The target was an RloB domain-containing protein from Vibrio: MARKKQQKPTRHQRLQRTIVGEGPTEKAFLSHLRQFFNHEKIKITIKTAHGKGPNNIIGDAIGTYNATAKNMQVAALLDLDLDWDKSQVKDCDKCGIKLVGINPCIEALMIEILGLKLPHPATNESCKSLMQPKLSGSSTDKRSYEKLFTEEVINKALETSEKLREVKSLFQP

The starting design was a 73-residue minibinder: NPQSLETLRVMARILRSFEKYLGVLARELADLEGSGGDPAVAEIIRREYARIEKSYLQLLQLYEREAREAAAQ

Modelled complex:
């Protein structure tokens, strides 16, 4: 019988990626998901943008890339309402940035993961109003997601939610 | 040109995300209008569609320009 040999990569062997979200709710929920989406080849850091709106989120991601002495990968989770120009596309390509749209909001994704129906209309306000009472605490505390968003719930949702698979890809090499 | 191809791949991935979301909104609107739904709800969906479509068309225009430049080489 052959024994499996486990080897963790050293700090110097791991890729690093920073995921920039709009605010503390995104950071808390993504931090909760990180425990399920960990990959041995990549270290994930999650931060919030300094300003609101998707162009500020992309700007913070590009700033993180430029400020790092080592090649840091970057990603953003954002509203797709962007003002595109040639310069911004070039910057995104240079950084190898991964972008995932979260329209209308991250609470819409949470509702989808739980297998619940979205409100009609599905807006930032209606999705937040549906999700907030179900959480065990503040939406900005990652512990608030432990009861509802278990590993079993997440794994089942990965089978049916393309959006969740896109978000998971932010945690993978 | 490998760099031009990678730029096109990045744009295409983002454009697919736009197209998926716009498709969801269009289906919701068609369903609502087909069932005699609330016009105020329909207007909210139309405004969101227009907001996102503007950004989508900007990126699509850039993509088409980049694709033409790559094909000319």

The site centred on a target loop, L80 to D85, where the hydrophobic L80 and W84 lay among aspartates. A helix carrying K86, V89, K90 and D93 followed it, and the site extended to L99, N103, a second loop around P121 and a helix bearing E166. The binder faced this surface with two helices.

All structures and outcomes were computed, not measured. Each trial mutated the best design so far, called the parent, and was judged against it.

## Trial 1: S55M

With S55M, predicted binding dropped sharply. In helix 2 of the parent, S55 hydrogen-bonded to target W84 and to the backbone of L80 and L82. The variant could not be placed reliably, but methionine probably lacked both the small size and the hydroxyl needed so close to the loop.

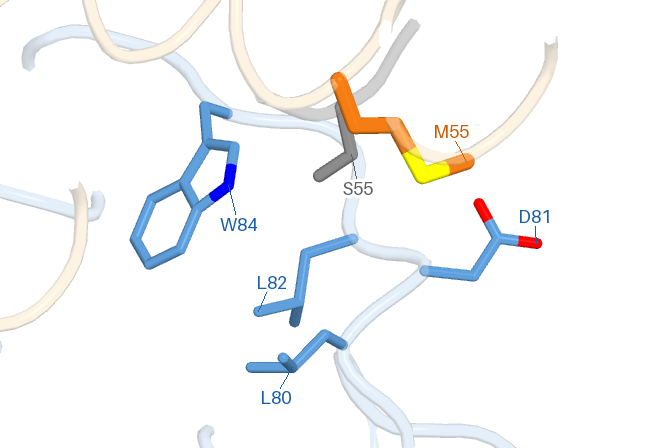
S55M overlaid on the parent's pose near target L80, D81, L82 and W84, with the old side chain gray, the new one orange and target residues blue. Each close-up shows one of several predicted models, with close polar atoms joined by dashes; the text goes by what most predictions agree on, which may be fewer bonds.

## Trial 2: Q58I

Following Q58I, predicted affinity decreased greatly. Q58, in helix 2, lay against target W84 and hydrogen-bonded to its backbone. No dependable model of the variant emerged, although isoleucine's inability to make that bond was a likely cause.

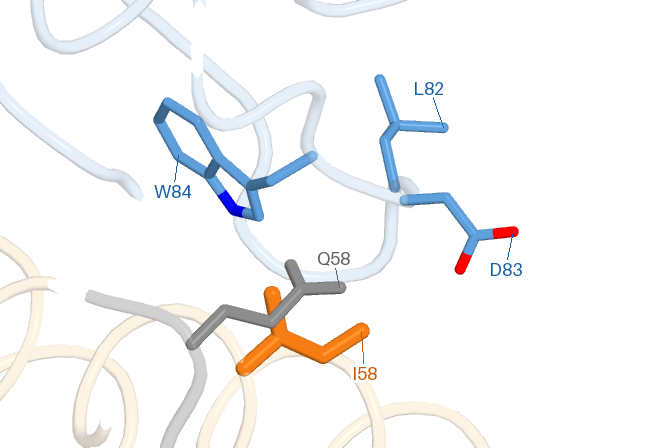
Q58I beside target L82, D83 and W84.

## Trial 3: L62I

For L62I, the prediction was a large improvement, and the mutation was kept. Leucine at this helix 2 position touched target W84, D85 and K86; isoleucine also reached V89, suggesting that its branching fitted the surface better. Elsewhere, target E166 exchanged a salt bridge with binder K20 for a hydrogen bond with S17.

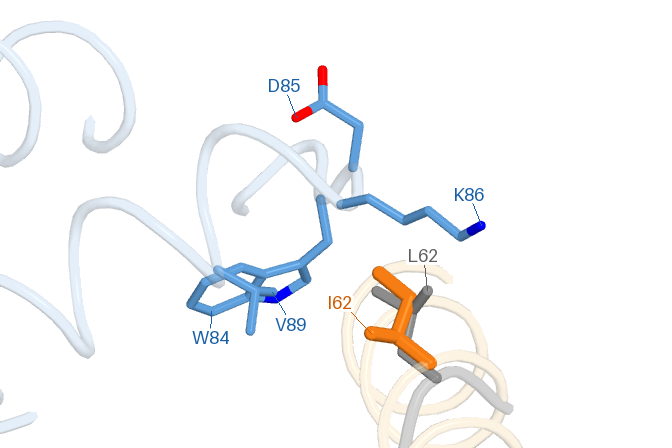
L62I among target W84, D85, K86 and V89.

## Trial 4: I44L, Q58M and I62L

Given I44L, Q58M and I62L, modelled binding fell steeply. In the parent's helix 2, I44 touched target P121, Q58 hydrogen-bonded to D83 and the W84 backbone, and I62 reached V89. The variant's placement was uncertain. Removing the amide and reversing the previous mutation were both plausible costs, but the effects could not be separated.

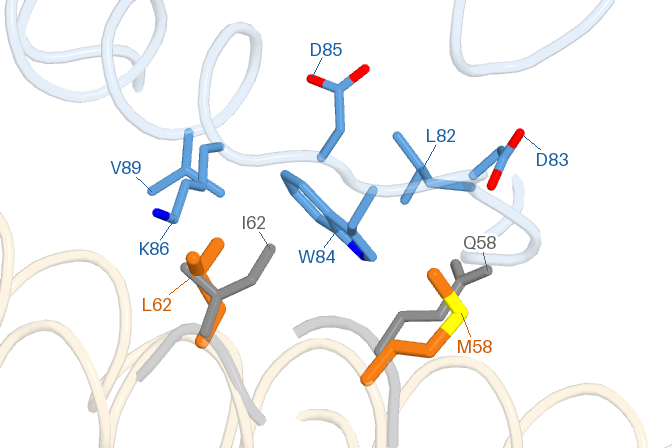
I62L and Q58M overlaid on the parent's pose, with target L82 to K86 and V89.

## Trial 5: I14V

After I14V, computed affinity decreased. I14, in helix 1, spanned target W84 and L99, whereas valine touched only W84 and was apparently too short to cover both. Binder S17 also lost its hydrogen bond to E166.

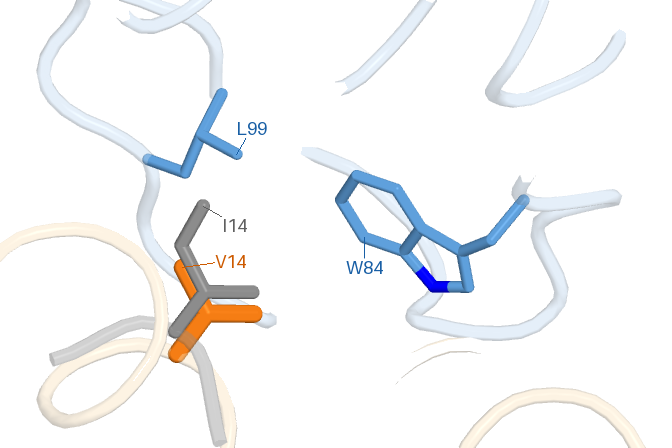
I14V with target W84 and L99.

## Trial 6: E28Q

E28Q brought a predicted improvement and entered the parent. E28, in helix 1, had no consistent partner. Q28 hydrogen-bonded to the backbone of target P119 and A122, bonded to H120 through its own backbone, and rested against H120 and P121. An amide can donate hydrogen bonds where a carboxylate cannot, which probably suited this loop.

The binder also shifted. Among other changes, its I14 reached target L80 and S17 bonded to N103 and K163 instead of E166, while R51 lost its salt bridge to D79.

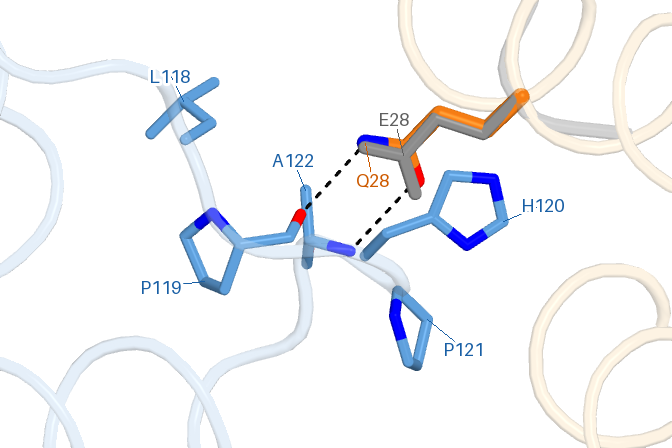
E28Q beside target L118 to A122, with the old binder overlaid on the new pose.

## Trial 7: Q58R

With Q58R, predicted binding dropped. Arginine still lay against target W84, but lacked glutamine's hydrogen bonds to D83 and the W84 backbone, and binder K54 lost its salt bridge to D83. Positive charge near this acidic loop seemed a poor substitute for well-placed hydrogen bonds.

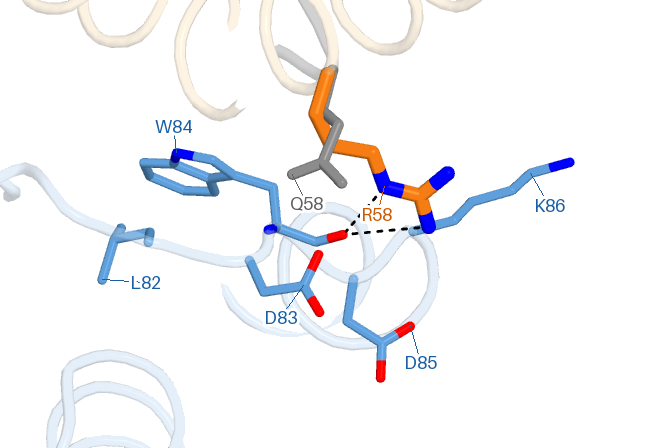
Q58R along target L82 to K86.

## Trial 8: I45V

Following I45V, modelled affinity decreased greatly. Both side chains touched target P121 from helix 2, so the local contacts did not explain so large a loss. Farther away, binder K54 and Q58 lost their bonds to D83 and S55 its packing against D81, while R13 gained contact with E166.

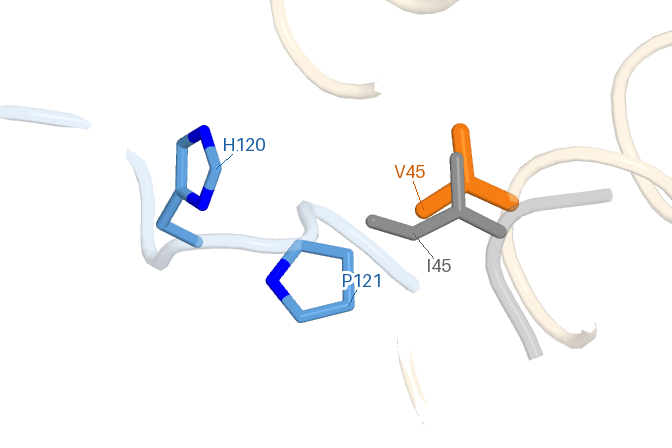
I45V near target H120 and P121.

## Trial 9: L59P

For L59P, the prediction showed little departure from the parent, and L59 stayed. Either residue touched target W84, and contacts elsewhere were both gained and lost. Proline usually disrupts a helix, so its apparent tolerance within helix 2 deserved caution.

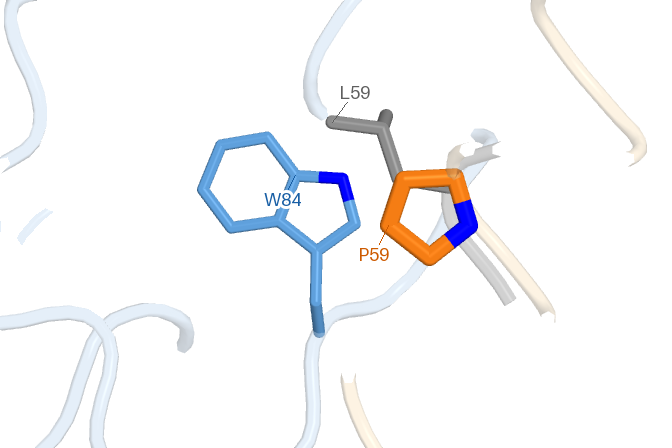
L59P next to target W84.

## Trial 10: S17Q

Given S17Q, computed binding fell sharply. S17, in helix 1, hydrogen-bonded to target N103 and K163. Glutamine kept K163 and gave up N103, instead bonding to the backbone of L99 and G101 and touching V100 and E166. Binder Y21 also lost its packing against A122. The longer side chain found more partners, but perhaps at the expense of a close fit around N103.

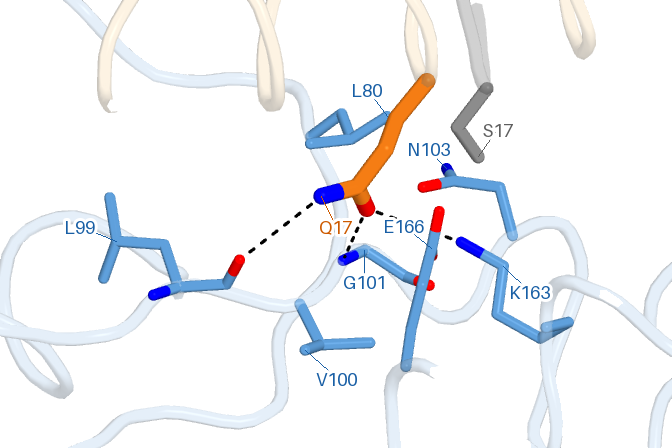
S17Q among target L99 to G101, N103, K163 and E166.

## Trial 11: S4V, T7V and I62V

After S4V, T7V and I62V, predicted affinity decreased greatly. In the parent, S4 in the N-terminal loop grazed target D93, T7 in helix 1 hydrogen-bonded to it, and I62 touched W84, D85 and V89. The variant gave no trustworthy complex. The missing hydroxyls, the shorter side chain at position 62, or both could have been responsible.

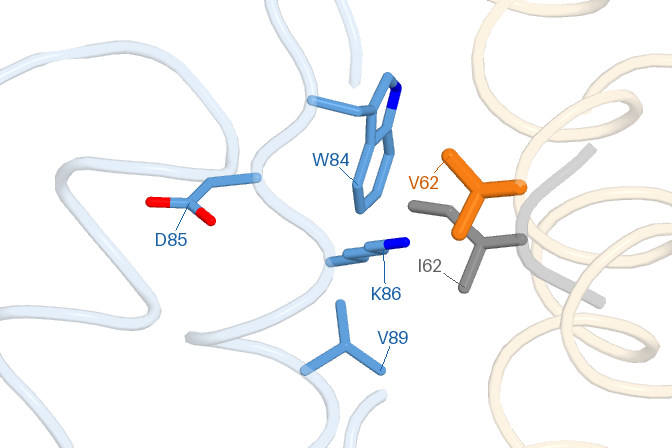
I62V with target W84, D85, K86 and V89.

## Trial 12: F18V

For F18V, the prediction was a steep decline. F18, in helix 1, lay against target L80 and W84, while valine reached only L80, probably leaving the ring's space unfilled. Binder S17 also lost its backbone bond to N103, and K54 its salt bridge to D83.

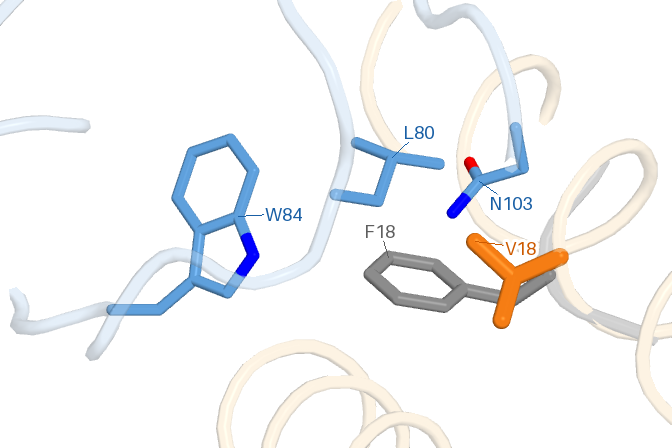
F18V near target L80, W84 and N103.

## Trial 13: F18Y

With F18Y, predicted binding rose, and the variant became the parent. Tyrosine kept a ring against target L80 and added hydrogen bonds to the L80 backbone and to W84, so its hydroxyl appeared to satisfy polar groups bordering a hydrophobic patch. Binder E66 gained a salt bridge to K90, although S17, K54 and S55 gave up contacts.

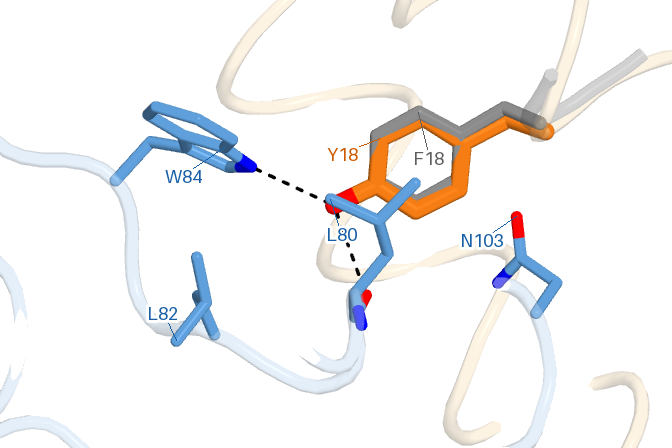
F18Y near target L80, L82, W84 and N103.

## Trial 14: Q3V, V10S and Y21L

Following Q3V, V10S and Y21L, computed affinity increased, and all three were carried forward. In the N-terminal loop, V3 touched target D93 without glutamine's hydrogen bonds. In helix 1, S10 only brushed target L99, where valine had packed, and L21 kept N103 and P104 but lost A122.

These losses did not explain the gain. It may have come from new backbone hydrogen bonds made by binder N1 and S4 to target K90 and D93, or from R13 meeting E166. No single mutation could be credited.

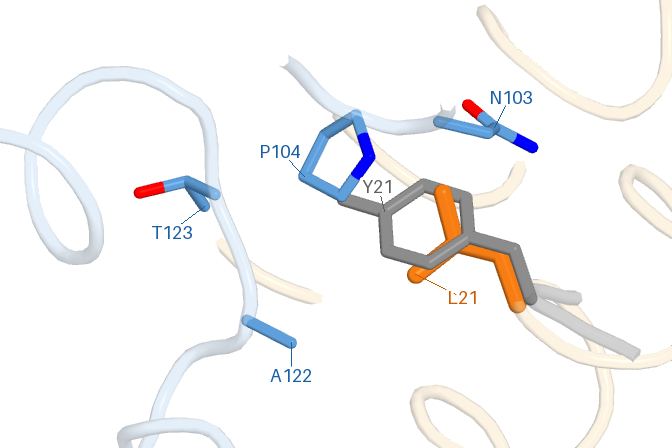
Y21L with target N103, P104, A122 and T123.

## Trial 15: N1D

N1D made no clear difference to the prediction and was not kept. Both terminal residues hydrogen-bonded to target K90 through their own backbone, which probably made the side chain unimportant.

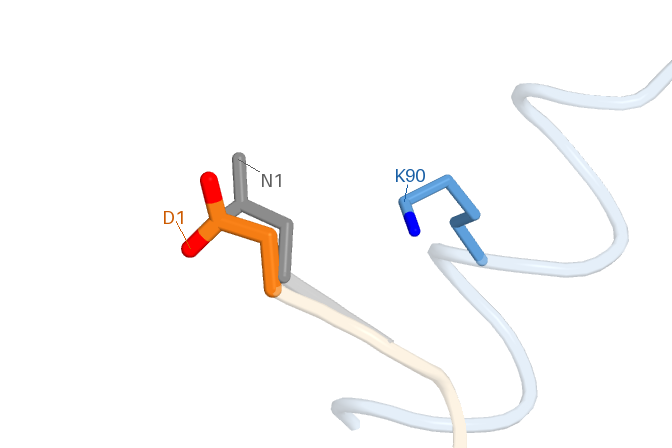
N1D beside target K90.

## Trial 16: L21Y, Q58R and E66F

Given L21Y, Q58R and E66F, modelled binding stayed about level, and the parent was retained. Y21 regained target A122. R58 kept the bond to the W84 backbone this time, but both it and binder K54 lost D83. In helix 2, F66 replaced salt bridges to target K86 and K90 with packing against those residues and V89. Gains may have offset losses, but the individual effects were unresolved.

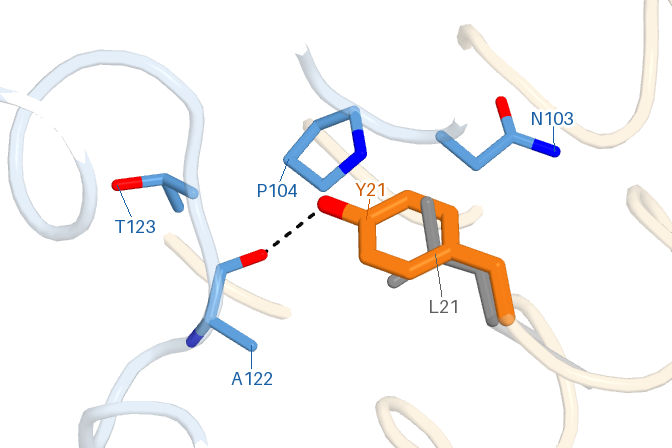
L21Y with target N103, P104, A122 and T123.

## The final design

The best design came from trial 14. It carried Q3V, V10S, F18Y, Y21L, E28Q and L62I, and its predicted binding was far better than that of the start.

Final sequence: NPVSLETLRSMARILRSYEKLLGVLARQLADLEGSGGDPAVAEIIRREYARIEKSYLQLLQIYEREAREAAAQ

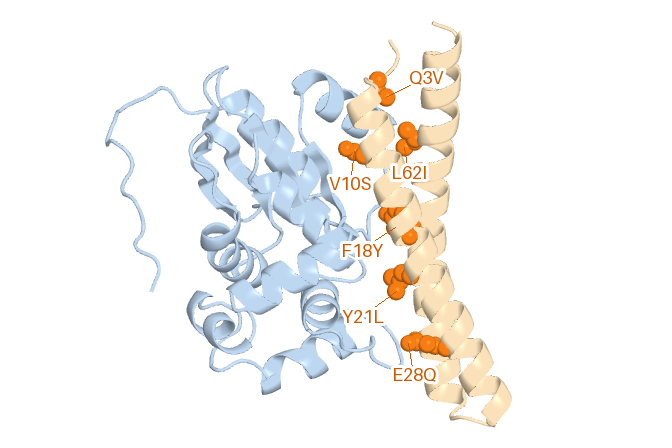
The final complex, with the target pale blue, the binder pale orange and side chains that differ from the start as orange spheres.

## What the target wanted

The predictions favored a binder that surrounded target L80 and W84 with well-fitted side chains while hydrogen-bonding to that loop's backbone. This meant isoleucine at binder positions 14 and 62, an aromatic ring at 18 (preferably tyrosine), serine at 55 and glutamine at 58. Beyond that loop, they favored a small serine at 17 beside target N103, and a neutral amide at 28 and isoleucine at 45 beside P121. Binder positions 1 and 59 tolerated the one replacement tried at each.

The changes to avoid, according to the predictions, were trimming positions 14, 18 or 45 to valine, putting long side chains at 17 or 55, and giving up the hydrogen bond from position 58 to the target's W84 backbone.